Recognition of the probable cyclase otaY by a designed nanobody

The target was the probable cyclase otaY from Aspergillus niger, or possibly one domain of it: MDLKSRAETFLTTIVNRRETASIEHYLHPDAQFKHNDLPSMSTAELLAFWPQVLDESPDFRVQILATIAEGLRVWVYSRVEGRLGKGVMDDVHMLEFDGNGLLIRSRGIQREVVEEMEK

The starting binder was a nanobody (VHH) of 121 residues: QVQLVETGGGLVQPGGSLRLSCTASGFTFSNSYEHWVRQAPGKGLEWLSGIIQAENIAFYADSVKGRFTISRDNAKNTLYLQMNSLQPDDTAVYFCAKRVSVSDDGGEEYWGQGTQVTVSS

Here is the predicted structure of the unmutated complex.
């Protein structure tokens, strides 16, 4: 399986398709997930976290802009919008898979997109 | 040093309610993840609910969703777990925990000593 496609499918399945029941099929049971400056979450915590985010944000969606891969690591650059209480965001998910294609670690960094004001 | 102290446990009848409190003292990190975990007699740890201060989002294990509510009073540096519709299967020692980021490898986790909740007629 192409890990670039797997990483992109993982993100779009969660967010765009809202198929939260399928998330666990991508995750190693001992995985760790870190986002911005927050402490890491376990697989169990992430499986509870994502459904809550989606329930609060019915318009939450992701658009894949670029993906690069090296070995078992895949970096996905995307544009996200529709998260409750947040503007349009640029997102980089740095994903690491095991040899069986299960996600074992991720690091996410988001920042709000700010348009430059005309002078 | 961060210290966590749980209070509010006790004996309650089936269908009853309890509110657990977890007060933190000492140095507190701004980007923390707080959660409740329980251990029933003879069983392992069961994660129940978490809250992320920075994101103001709370989330729950399926086993307690709809019955338990996690919340926080920032002024008192206190985490709460409101437990409604309690059943005998909810009998356990309840722990609060606070996870803080010290590196990309998951950080450090601090635990309270636990409070006993017993649901019995």
């Amino acid at each position: 399986m192409d890990l670039k496609s797997r990483a992109e499918t993982f993100l779009t399945t969660i967010v765009n398709r809202r198929e939260t029941a399928s998330i666990e099929h991508y995750l190693h049971p001992d995985a760790q997930f870190k986002h911005n400056d927050l402490p890491s979450m376990s697989t169990a915590e992430l499986l509870a976290f994502w459904p809550q985010v989606l329930d609060e944000s019915p318009d939450f969606r992701v658009q894949i802009l670029a993906t690069i891969a090296e070995g078992l690591r895949v970096w996905v650059y995307s544009r996200v919008e529709g998260r409750l209480g947040k503007g349009v965001m640029d997102d980089v998910h740095m994903l690491e898979f095991d040899g069986n294609g299960l996600l074992i670690r991720s690091r996410g960094i988001q920042r709000e997109v700010v348009e430059e004001m005309e002078k | 040093q961060v210290q966590l102290v749980e209070t509010g446990g006790g004996l309650v009848q089936p269908g009853g309610s309890l509110r657990l409190s977890c007060t933190a003292s000492g140095f507190t990190f701004s980007n923390s993840y707080e959660h409740w975990v329980r251990q029933a007699p003879g069983k392992g740890l069961e994660w129940l609910s978490g809250i992320i201060q920075a994101e103001n989002i709370a989330f729950y294990a399926d086993s307690v969703k709809g019955r338990f509510t996690i919340s926080r009073d920032n002024a008192k540096n206190t985490l709460y777990l409101q437990m409604n519709s309690l059943q005998p299967d909810d009998t356990a020692v309840y722990f609060c925990a606070k996870r803080v980021s010290v590196s990309d490898d998951g950080g450090e986790e601090y635990w309270g000593q636990g409070t006993q909740v017993t649901v019995s007629s």

Residues are numbered sequentially along each chain, not by an antibody scheme. All structures and effects on binding described here were predicted by computation, and none was measured in a laboratory.

The site comprised a target loop, N36 to S42, and the helical stretch that followed. From the binder's CDR2, I52, I57 and F59 covered a largely nonpolar surface including target L38, M41, F49 and V53, while E55 paired with target R83 and K86. Binder Y33 in CDR1, W47 in the framework and R99 in CDR3 converged on target E45. Further along CDR3, S101 and D104 met target K34.

The first mutant, S101A/G107D in CDR3, ranked higher than the starting design. Alanine gave up the serine's hydrogen bond to target K34 but stayed against P39. Where glycine had made no lasting contact, aspartate lay against target P39 and hydrogen-bonded to the backbone and side chain of S40. A carboxylate suits such exposed donors and may have supplied the gain, although the changes were not tested separately. This mutant became the working design.

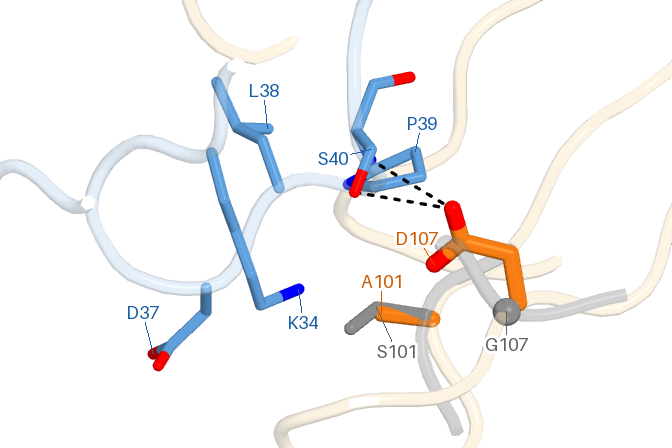
S101A/G107D is shown beside target K34 and D37 to S40, with old side chains in gray, new ones in orange and target residues in blue. The close-ups each come from a single predicted structure, whose polar contacts are dashed; the text goes by what most predictions agree on, which may be fewer bonds.

N31K/H35V, in CDR1, was predicted to be neutral. Lysine added a salt bridge to the contact that asparagine had made with target D37, and valine, like histidine, only grazed target E45. Exposed ion pairs often repay little more than the cost of shedding water, which may apply here. Neither change was kept.

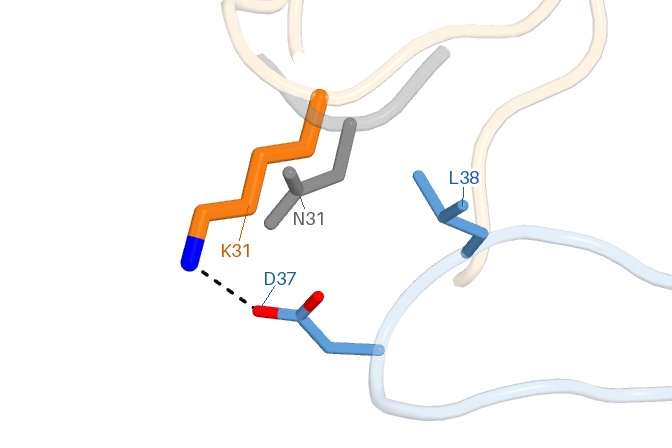
N31K is shown with target D37 and L38.

The CDR3 mutant R99Y ranked far lower and was discarded. Arginine had rested on target P39, hydrogen-bonded to the S40 backbone and formed a salt bridge with E45. With tyrosine, the binder could not be placed reliably, so its new contacts were uncertain. The long, positive side chain had probably anchored the binder to loop and helix together, as a neutral ring could not.

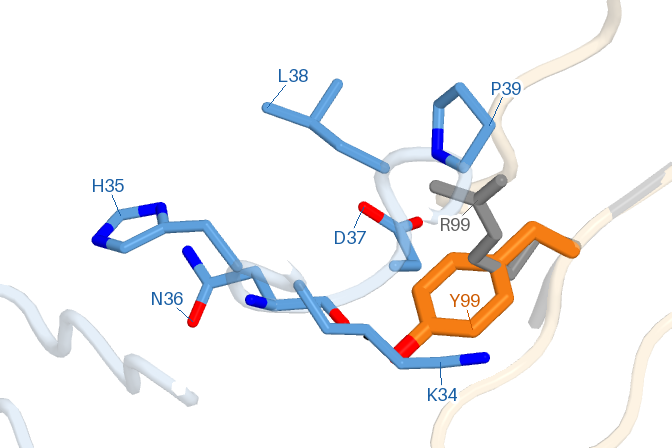
R99Y is shown near target K34 to P39, with the old binder overlaid on the new pose.

S32Y/A58S ranked slightly higher. In CDR1, tyrosine brushed target L38 and P39, where serine had made no consistent contact. In CDR2, position 58 remained at the fringe of target Q52. A salt bridge also appeared between binder D105 and target R105. These differences did not reveal which change helped, and both passed into the working design.

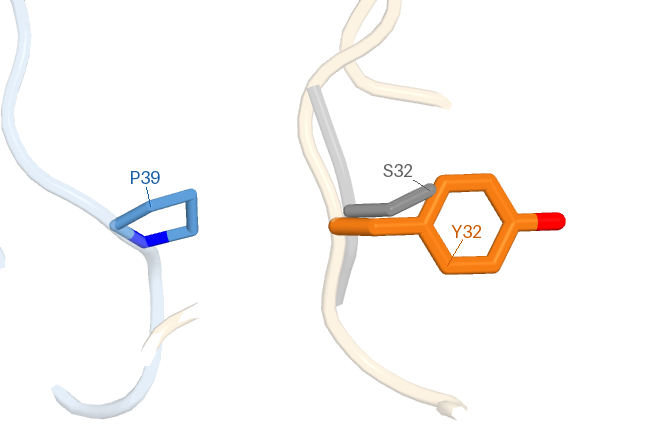
S32Y is shown beside target P39.

The CDR3 pair A101M/D107L left the ranking about the same and was not adopted. Methionine reached target L38 as well as P39, while leucine touched target S40 without the aspartate's hydrogen bonds. The backbone of binder V102 and S103 gained hydrogen bonds to target K34 and R107, respectively, and some CDR1 and CDR2 contacts lapsed. Gains around position 101 may have offset losses at binder position 107.

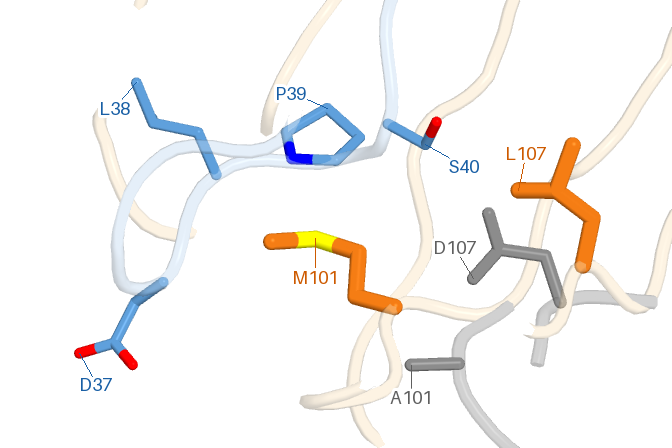
A101M/D107L is shown with target D37 to S40, the old binder superimposed on the new pose.

R99H/D105E, also in CDR3, was predicted to be strongly deleterious. Glutamate preserved the salt bridge to target R105. Histidine still lay against target P39, but lacked the arginine's bonds to the S40 backbone and E45. Being shorter and mostly uncharged, it was the likelier cause, in agreement with R99Y. The working design retained R99 and D105.

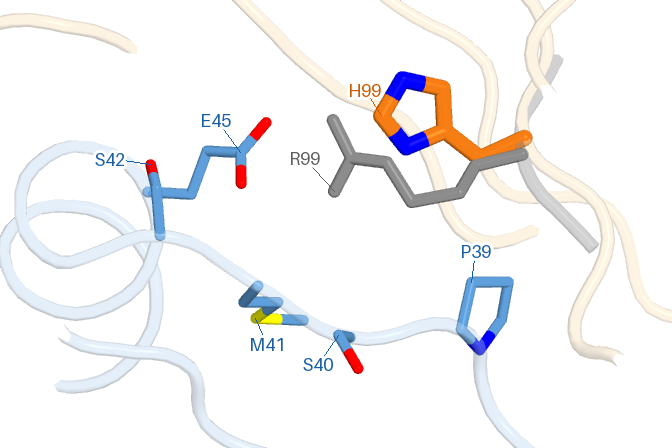
R99H is shown with target P39 to S42 and E45.

Shortening an acidic CDR2 side chain with E55D made little difference to the ranking. Glutamate had bridged to target R83 and K86, whereas aspartate reached only K86. The pairing with R83 therefore seemed dispensable, though E55 stayed in place.

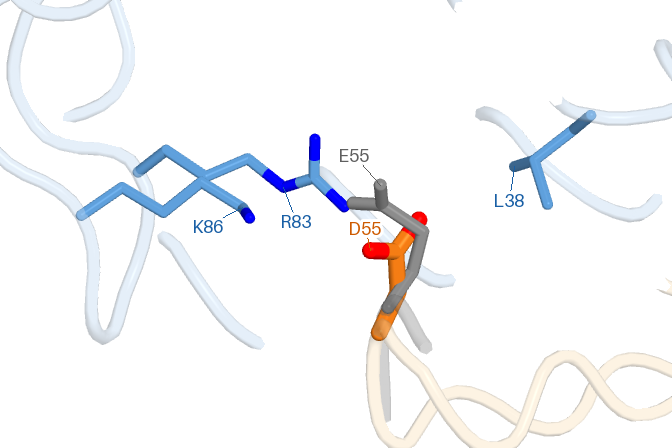
E55D is shown with target L38, R83 and K86.

A101T/D107Y ranked lower than the working design and was set aside. Threonine exchanged the alanine's packing against target P39 for hydrogen bonds to K34 and the backbone of D37 and L38. Tyrosine only skimmed target Q32, P39 and S40, forfeiting the aspartate's hydrogen bonds. The new polar contacts apparently failed to make up for that loss, but either change could have contributed.

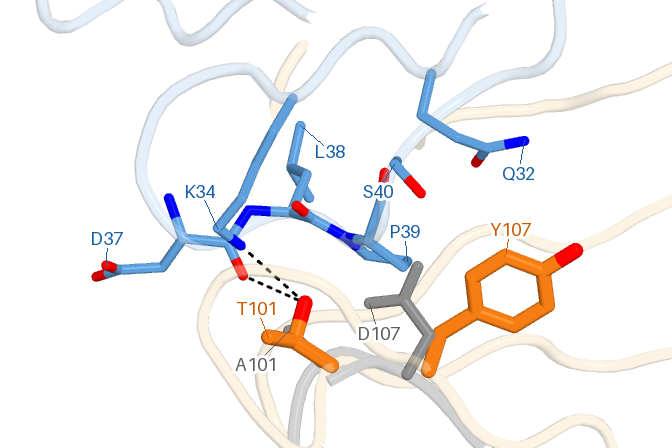
A101T/D107Y is shown with target Q32, K34 and D37 to S40.

I57V/E108K, spanning CDR2 and CDR3, was predicted to be deleterious. Valine met the same target residues as isoleucine, F49, Q52 and V53, and position 108 had no persistent contact with either charge. Binder Y33 shifted from target E45 toward the loop, and binder F59 parted from target M41. This mutant alone could not distinguish thinner packing from an indirect effect of the charge reversal. It was not carried forward.

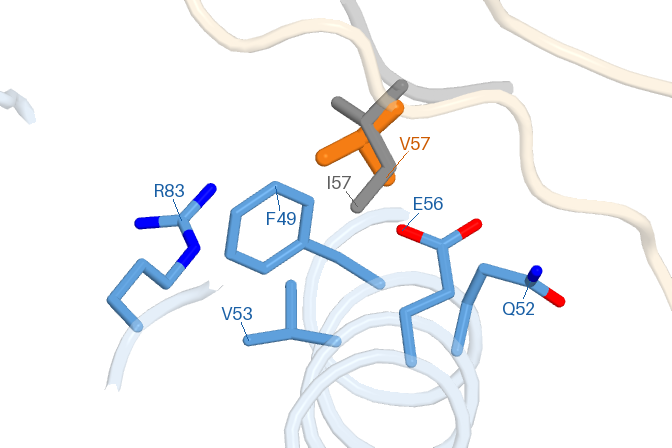
I57V is shown with target F49, Q52, V53, E56 and R83.

The CDR1 mutant H35N ranked about level with the working design, which stayed as it was. Histidine had made only glancing contact with target E45, and asparagine made no stable contact at all. Together with the earlier valine, this suggested that the position contributed little.

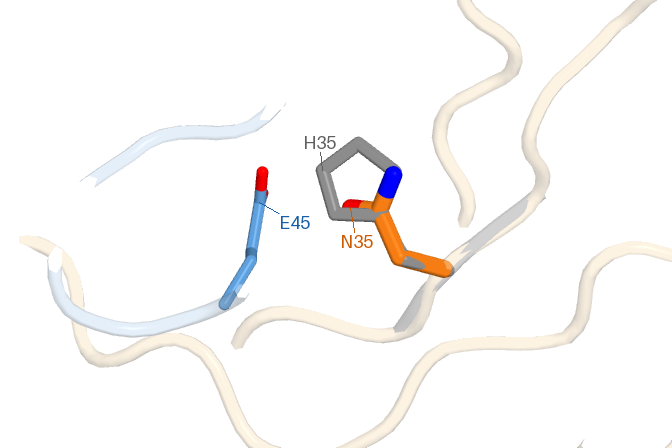
H35N in the binder is shown near target E45.

On its own, I57V ranked lower and was rejected. Valine kept the contacts with target F49 and V53 but no longer reached Q52, and new hydrogen bonds from binder E55 did not rescue it. Isoleucine's extra carbon probably filled space against the helix. Its removal could thus account for the decline of I57V/E108K without any effect of the lysine.

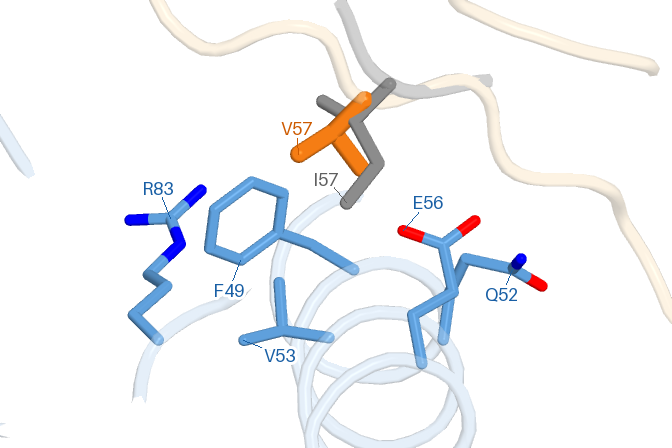
The single change I57V is shown among target F49, Q52, V53, E56 and R83.

For F29D/I57V the prediction was deleterious, and neither change was retained. Position 29 in CDR1 had no steady hold on the target before or after. Valine still met target F49, Q52 and V53, but binder F59 lost target Q52 and binder N31 lost target D37. Since I57V was unfavorable alone, no separate cost could be assigned to F29D.

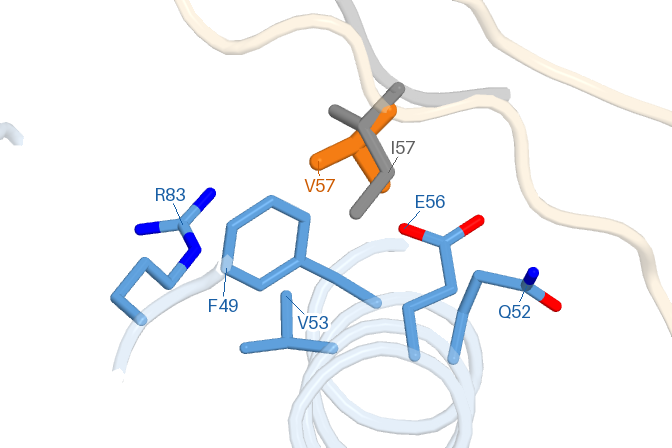
I57V from F29D/I57V is shown with target F49, Q52, V53, E56 and R83.

Y33I/N56G was predicted to be neutral. Tyrosine had packed against target E45 and hydrogen-bonded to it, whereas isoleucine rested on P39. In CDR2, position 56 stayed marginal to target E56. Binder H35 came into closer contact with target E45, perhaps in compensation. The tyrosine's hydrogen bond appeared inessential in this setting, and the working design was unchanged.

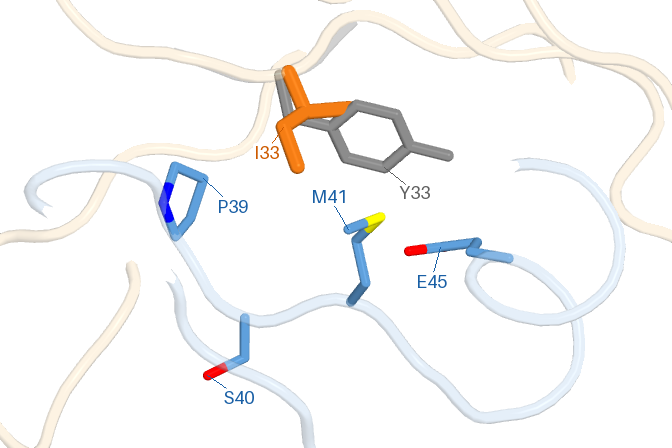
Y33I is shown with target P39, S40, M41 and E45.

S58L/D107N ranked lower and was dropped. Leucine, like serine, scarcely reached target Q52. Asparagine kept the contact with target P39 and the hydrogen bond to the S40 backbone, but lost the bond to the S40 side chain. A neutral amide may have suited that spot less than a carboxylate, although a cost from leucine could not be excluded. The bridge from binder D105 to target R105 also vanished, but it had done so in neutral mutants too.

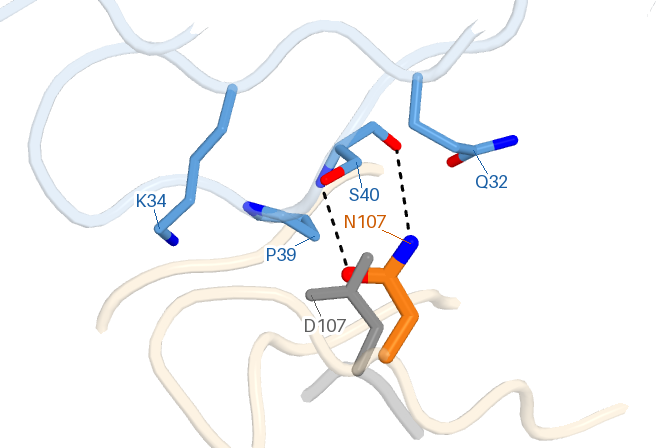
D107N is shown with target Q32, K34, P39 and S40.

A101F was predicted to be slightly beneficial. Alanine had touched only target P39, whereas the phenyl ring spread across K34, D37, L38 and P39. The binder backbone at S103, D104 and G106 also gained hydrogen bonds to target K34. The ring plausibly covered nonpolar parts of the loop and the lysine's stem while helping CDR3 settle around its charged tip. The change joined the working design.

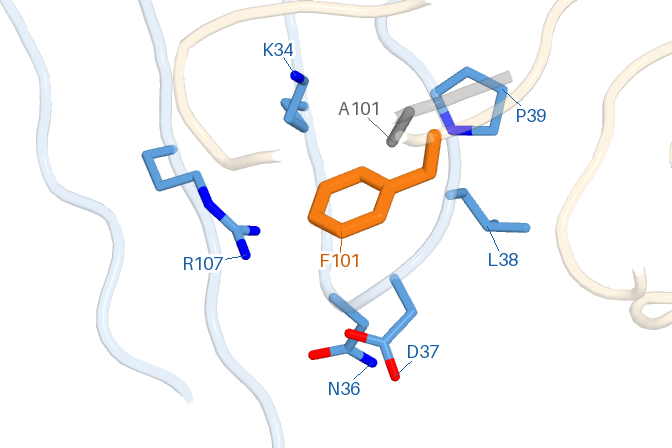
A101F is shown with target K34, N36 to P39 and R107.

The best design overall thus carried S32Y/A58S/S101F/G107D. It ranked far higher than the start, and its interface was predicted with confidence. Its sequence was: QVQLVETGGGLVQPGGSLRLSCTASGFTFSNYYEHWVRQAPGKGLEWLSGIIQAENISFYADSVKGRFTISRDNAKNTLYLQMNSLQPDDTAVYFCAKRVFVSDDGDEEYWGQGTQVTVSS

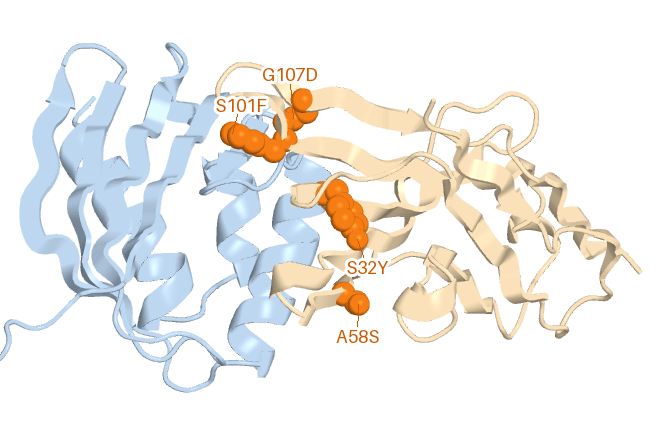
The whole final complex is shown with the target in pale blue, the binder in pale orange and the side chains that differ from the start as orange spheres.

Against this target, the predictions favored above all an arginine at binder position 99, linking target P39, the S40 backbone and E45. They also favored isoleucine at 57 against target F49, Q52 and V53. Binder W47, I52 and F59 completed that hydrophobic face, though they were never varied. Along the target loop, the preferred combination was phenylalanine at binder position 101, a small gain, and aspartate at 107, which hydrogen-bonded to target S40 and in the best design also paired with K34. The evidence for that aspartate came only from paired changes.

Binder positions 31, 33, 35, 55 and 56 tolerated the changes tried, without benefit. The predictions argued against tyrosine or histidine at 99, valine at 57 and, less certainly, tyrosine or asparagine at 107. They favored preserving the central arginine and close packing on the helix over adding salt bridges at the rim.